# Designing a nanobody against a DUF7660 protein

The surface this nanobody covers combines a tyrosine-rich helical face, an acidic loop and the end of the target's chain. The target is a DUF7660 domain-containing protein from a Chitinophagaceae bacterium.

Target sequence: MQFPDTNNINSRESFIEFIELLHADLNQNKEKWENSTLETFLETLAQYAKDIQGYYDYSTPGINADTPSWKVFADMLIGASVYE

Starting nanobody: QVQLQESGGGLVQAGDSLRLSCAASGRTGRFIAMGWFRQAPGKEREFVAASSRRTYYADSVKGRFTISRNNAKNTVYLQMNSLKPEDTAVYYCVARPTPSRKRVTDPDAMDYWGQGTQVTVSS

Predicted starting complex, target first:
Amino acid sequence: MQFPDTNNINSRESFIEFIELLHADLNQNKEKWENSTLETFLETLAQYAKDIQGYYDYSTPGINADTPSWKVFADMLIGASVYE
Amino acid sequence: QVQLQESGGGLVQAGDSLRLSCAASGRTGRFIAMGWFRQAPGKEREFVAASSRRTYYADSVKGRFTISRNNAKNTVYLQMNSLKPEDTAVYYCVARPTPSRKRVTDPDAMDYWGQGTQVTVSS
Repeated sequence: MQFPDTNNINSRESFIEFIELLHADLNQNKEKWENSTLETFLETLAQYAKDIQGYYDYSTPGINADTPSWKVFADMLIGASVYE
Repeated sequence: QVQLQESGGGLVQAGDSLRLSCAASGRTGRFIAMGWFRQAPGKEREFVAASSRRTYYADSVKGRFTISRNNAKNTVYLQMNSLKPEDTAVYYCVARPTPSRKRVTDPDAMDYWGQGTQVTVSS
């Protein structure tokens, strides 16, 4: 039960590595993904993208989700996998 | 520093209704989930209800209890109808600020716990 630390996702290359890990995680731990189909994942990704600023306000004040970054994109994908 | 404060508990008769409220302080953003667990004497903590993107209920309370939230006030409510003696417990408000692999039904998924409010349902 392990997601990568997204604080180090700051480049295209580190984001590619993250996506590969996320894909492997889906294959190995599918039962732990709340949103494990394309349909549920994309639906929830849109909803979590609306809500993610609340996560940053709690965990990492100063991050603005309206400023695009590799970290923000990765955090949205992780949240979409588990957001109930 | 986040604090959860429950209110609305008390002593009622079987068949009565109660409404629990829980307000969170010390946070400006929305919790990803808020909810309720309960614990009767000598028993393990039991999931009651949670409000996240969707709502979830324990089977024992479905149809009788309704959870709702006021996100602007970081407040969660539990409307408890048709109360039974088996519902007697300390009810804990709970909250989770971030998404997690642990289900909202797992007490270990919750980062914040209130002090609890006693609900006693007499026959």

All structures and binding changes here are computed, not measured. Residues are numbered sequentially along each chain, not by an antibody scheme. Mutations are always in the binder, and each design is compared with the working design, the best so far.

## 1. S52A/R103G

S52A/R103G is predicted to weaken binding. S52 in CDR2 only grazes the target, while R103 in CDR3 makes a salt bridge with target E34. Glycine cannot keep that bridge, a plausible cost, but the variant has no reliable pose to inspect.

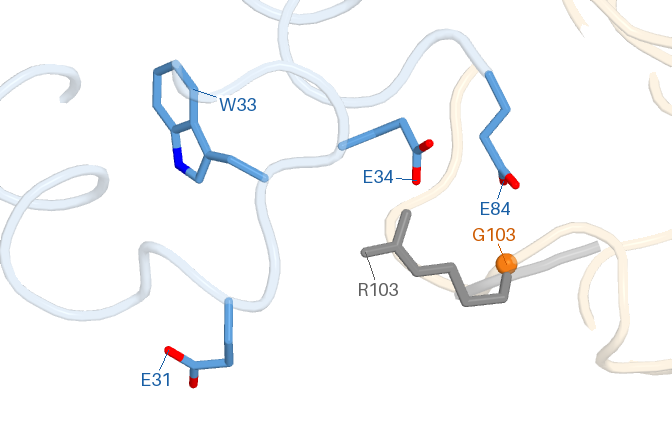
R103G near target E34 and E84, with the old side chain gray, the new one orange and target residues blue. These views use one predicted model apiece and draw its polar contacts as dashes; a bond that most other predictions lack is treated as absent in the text.

## 2. R54S/R101Q/Y112L

With R54S/R101Q/Y112L, predicted affinity decreases sharply. Before mutation, R54 (CDR2) pairs with target E34, R101 (CDR3) pairs with target D25, and Y112 (CDR3) hydrogen-bonds to target Y58. The replacements lack the necessary charges and hydroxyl, though the model cannot place this variant with confidence.

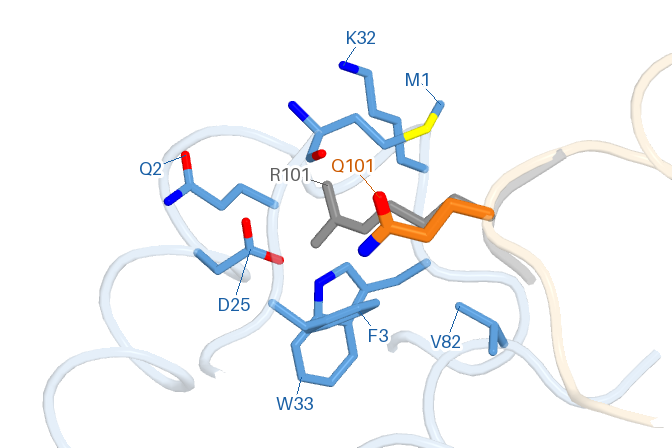
R101Q near target D25 and K32, with the variant overlaid on the earlier pose.

## 3. I32V/Y56F

I32V/Y56F is predicted to bind more tightly and becomes the working design. In CDR1, the smaller V32 keeps target Y83 but loses contact with Y48. In CDR2, F56 still lies against target E84, without tyrosine's hydrogen bond to its backbone. These lost contacts do not explain the gain.

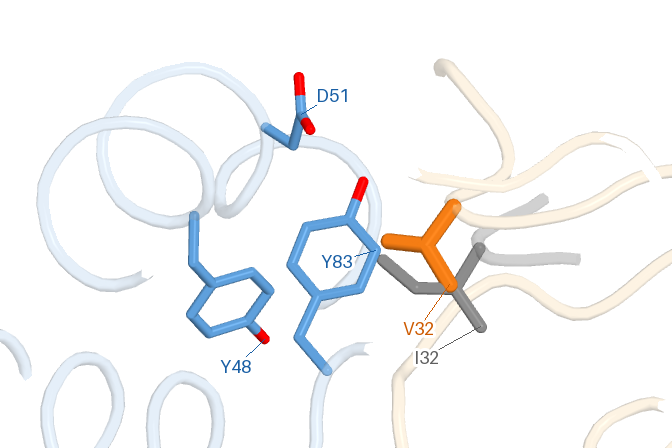
I32V beside target Y48 and Y83.

## 4. P99T/R103Q

P99T/R103Q is computed to be strongly unfavorable. T99 in CDR3 keeps proline's contacts with target Y48, G79, V82 and Y83, but brings a hydroxyl into a largely nonpolar pocket. Neutral Q103 loses arginine's salt bridges to target E34 and E84. Either change could be responsible.

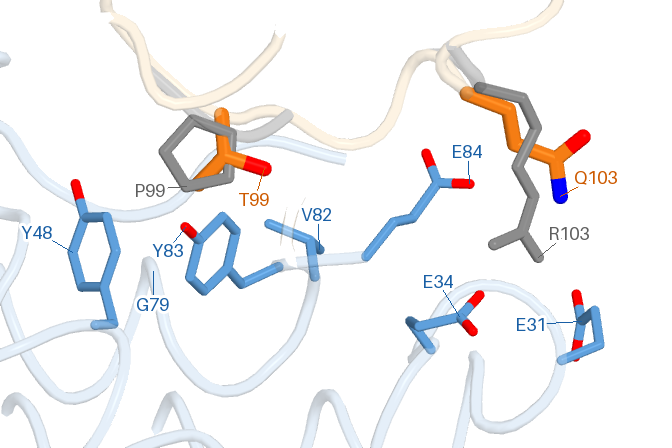
P99T and R103Q among target E34, Y48, V82 and E84.

## 5. R53V/R54H

R53V/R54H is predicted to weaken binding greatly. R53 in CDR2 hydrogen-bonds to target N35, T44 and the Y83 backbone, which a valine side chain cannot do. Histidine, short and mostly neutral, is a poor substitute for R54 opposite target E34. Both explanations are inferences, since no dependable pose emerges.

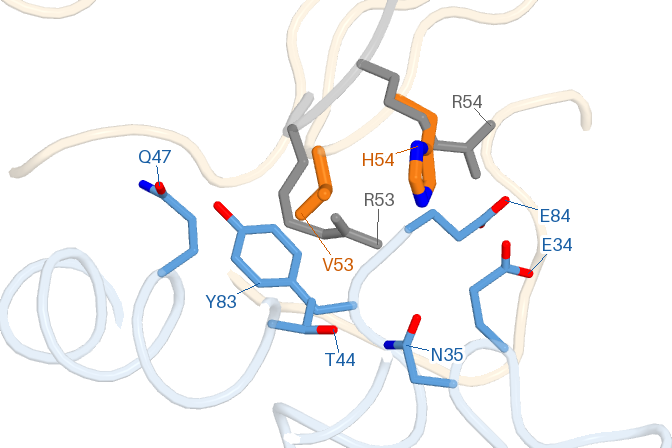
R53V and R54H near target E34, N35 and T44.

## 6. P99M/V104I

Predicted affinity decreases with P99M/V104I. M99 touches the same pocket residues as proline, and I104 in CDR3 keeps valine's packing and backbone hydrogen bond to target E84. Elsewhere, binder R53 loses its bond to target T44 while Y112 gains one to target Y58, so the contacts offer no clear cause.

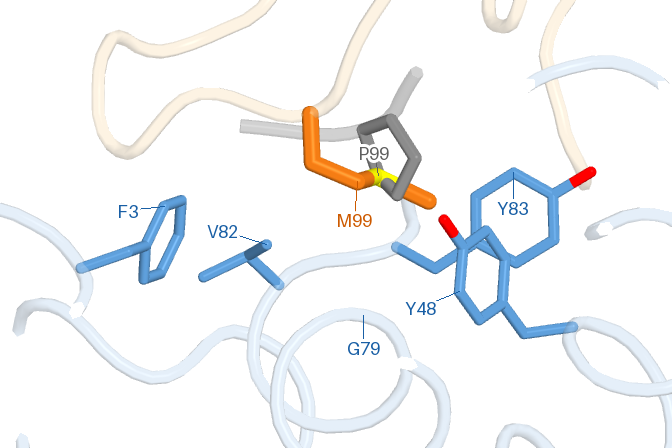
P99M among target Y48, G79, V82 and Y83.

## 7. R53K/P99I

R53K/P99I leaves predicted affinity about the same and is not kept. K53 preserves the hydrogen bonds to target T44 and the Y83 backbone, losing the one to N35. I99 retains target Y48 and V82 and trades G79 and Y83 for F3 and I78. Both may be tolerated, or a gain may offset a loss.

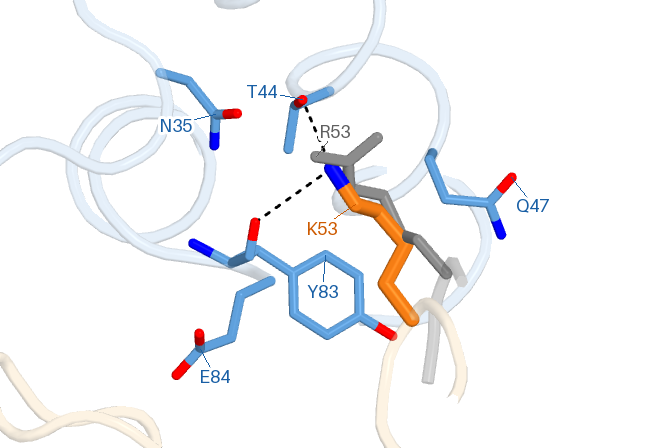
R53K near target N35, T44 and Y83.

## 8. P97F/T98K

P97F/T98K, both in CDR3, is predicted to strengthen binding and is carried forward. P97 touches only target Y58, whereas F97 also reaches Y55. K98 rests on target Y55, as threonine does. The broader aromatic contact is a likely contributor, although the two mutations are not separated.

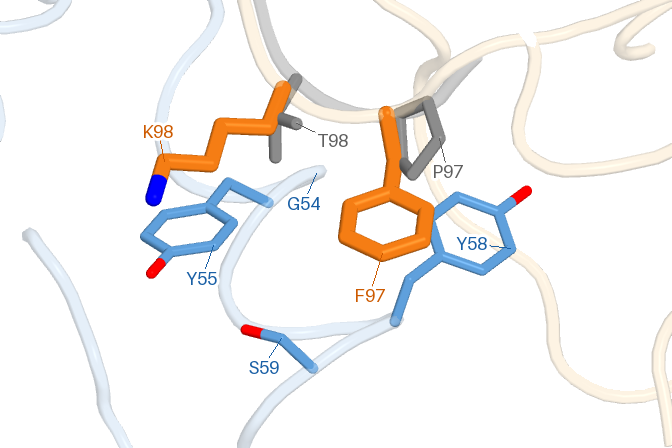
P97F and T98K beside target Y55 and Y58.

## 9. R30Y/R96K/Y112P

Predicted affinity increases with R30Y/R96K/Y112P, which becomes the working design. Y30 in CDR1 stays against target D51 but gives up arginine's salt bridge. K96 in CDR3 pairs with target E84, where R96 by now has no stable contact. P112 keeps touching target Y58, and neighboring binder D111 gains packing and a hydrogen bond there, perhaps because proline shapes the loop.

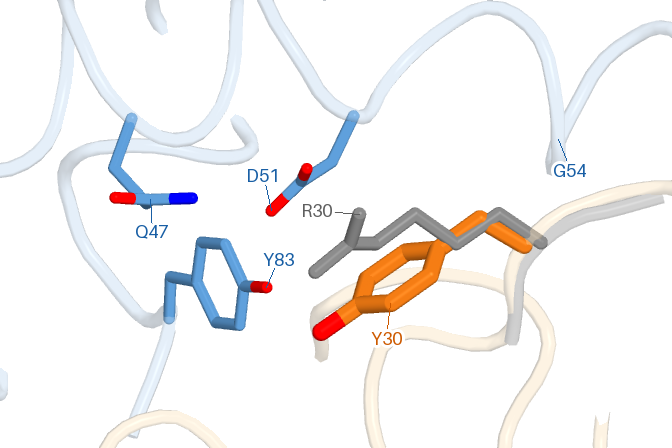
R30Y near target D51.

## 10. Y30F/R101S

Y30F/R101S is computed to be roughly neutral, so the working design stays. F30 meets target D51 as tyrosine does. S101 loses the salt bridge to target D25 and most nearby packing, but also removes a positive charge next to target K32. Those effects may cancel.

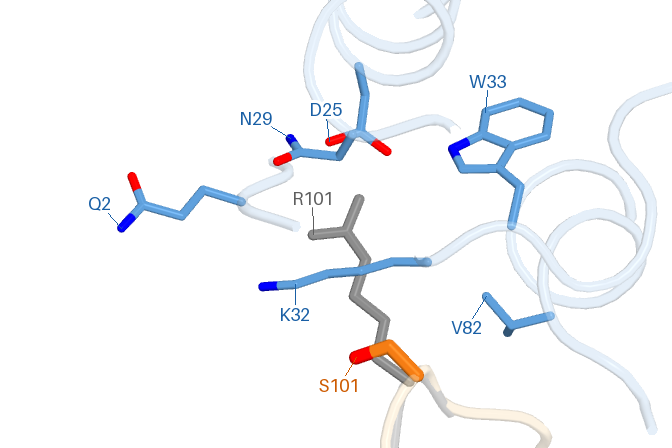
R101S near target D25 and K32.

## 11. S52V/P99V

S52V/P99V is predicted to bind much more weakly. V52 presses against target Y83 and E84, which serine only brushes, and V99 keeps proline's pocket contacts. Meanwhile, binder F31, V32 and R53 lose contacts with target Y58, Y48 and N35, respectively. Added bulk at 52 or the loss of proline's rigidity may shift the loops.

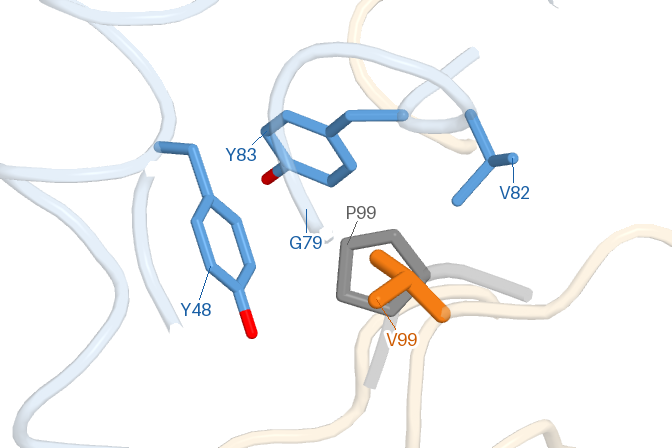
P99V among target Y48, G79, V82 and Y83.

## 12. R101K/P112I

R101K/P112I is computed to be unfavorable. K101 retains the salt bridge to target D25 and adds a hydrogen bond to the target's M1 backbone. I112, however, falls away from target Y58, and binder D111 loses its hydrogen bond there, making position 112 the likelier cause.

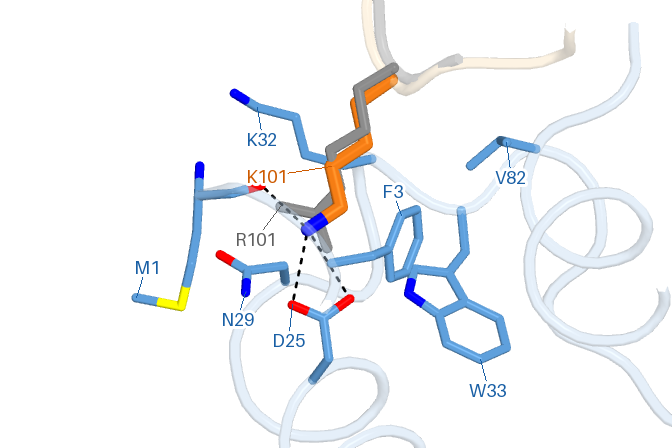
R101K near target M1, D25 and K32.

## 13. P99M/K102R

For P99M/K102R, predicted affinity decreases steeply. M99 keeps the pocket contacts, and CDR3 position 102 hardly reaches target E84 with either side chain. Yet binder K96 loses its salt bridge to E84, and binder F31 and F97 lose packing. Flexible methionine may hold the loop less well than proline.

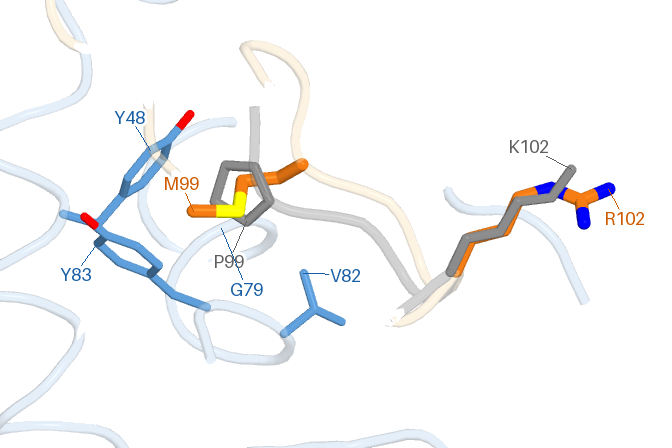
P99M and K102R, with target Y48, V82 and Y83.

## 14. Y30R/P112M

Y30R/P112M is predicted to weaken binding. R30 restores the salt bridge to target D51, but M112 loses proline's hold on target Y58. Binder K96 also parts from target E84, and F97 from target Y55 and S59. One recovered charge pair apparently does not offset a less well seated CDR3.

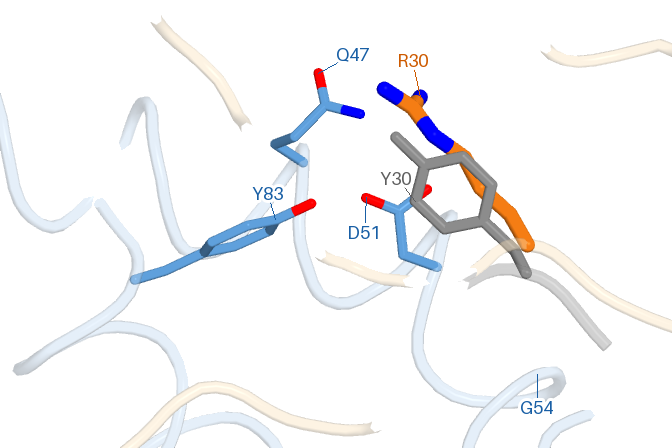
Y30R near target D51.

## 15. F97H/R101I

F97H/R101I is predicted to bind more weakly. The smaller, more polar H97 keeps target Y55 and Y58 but loses S59. I101 still touches target K32 but cannot pair with D25. Because design 10 loses that bridge with little net effect, suspicion leans toward H97, though isoleucine may carry its own cost.

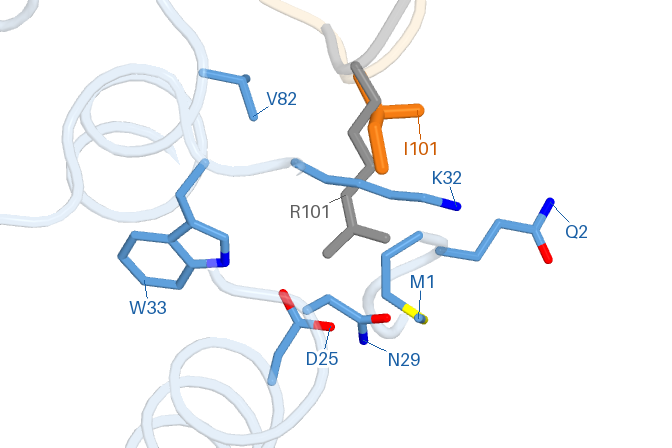
R101I near target D25 and K32.

## 16. F97P/R103E/V104I

F97P/R103E/V104I is computed to be unfavorable. P97 keeps target Y58 but gives up Y55 and S59. E103 loses the salt bridge to target E34 and puts a negative charge near an acidic patch. I104 preserves valine's contacts with target E84, so the other two mutations are the likelier causes.

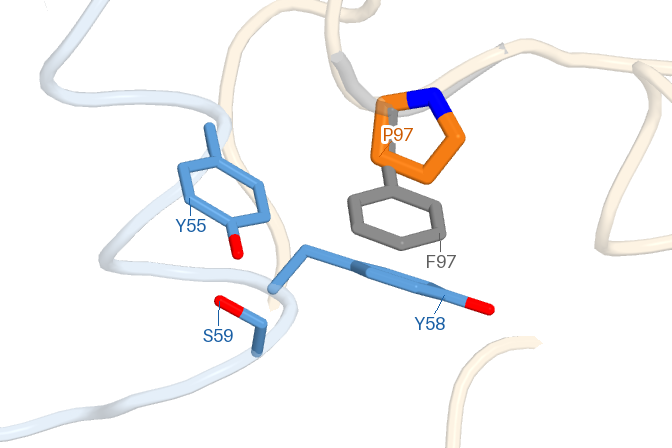
F97P beside target Y55, Y58 and S59.

## What this target wants

Design 9 is the best overall, carrying R30Y/I32V/Y56F/R96K/P97F/T98K/Y112P. Its interface is modelled with confidence, and it is predicted to bind much more tightly than the starting nanobody.

Final sequence: QVQLQESGGGLVQAGDSLRLSCAASGRTGYFVAMGWFRQAPGKEREFVAASSRRTFYADSVKGRFTISRNNAKNTVYLQMNSLKPEDTAVYYCVAKFKPSRKRVTDPDAMDPWGQGTQVTVSS

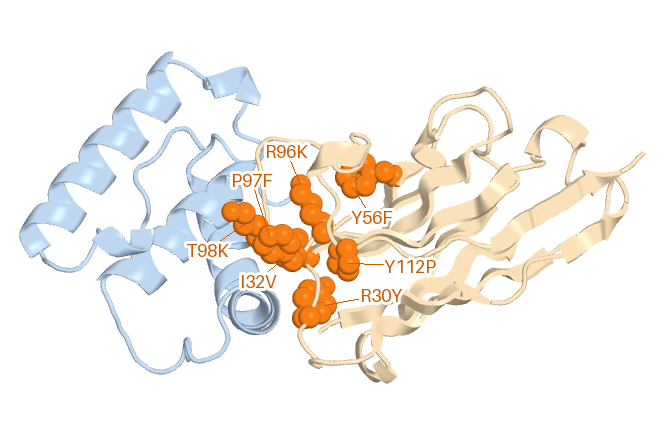
The final complex, with the target pale blue, the binder pale orange and side chains that differ from the start as orange spheres.

Since mutations always come in groups, single-position preferences are inferences. The predictions favor positive side chains facing target E34 and E84, supplied by binder R54, R103 and K96, and a long hydrogen-bond donor at binder position 53, arginine or perhaps lysine.

On the tyrosine-rich helix, they favor rings: binder F97 against target Y55 and Y58, with P112 and D111 also at Y58. The pocket around target Y48 and V82 suits binder P99, with isoleucine the only replacement seen without a net predicted loss. Binder position 30 accepts an aromatic ring in place of a salt bridge, and the charge at 101 appears negotiable.

The predictions argue against removing the positive charge at binder positions 53, 54 or 103, replacing S52 with alanine or valine, putting threonine, valine or methionine at 99, and placing an open-chain hydrophobic residue at 112.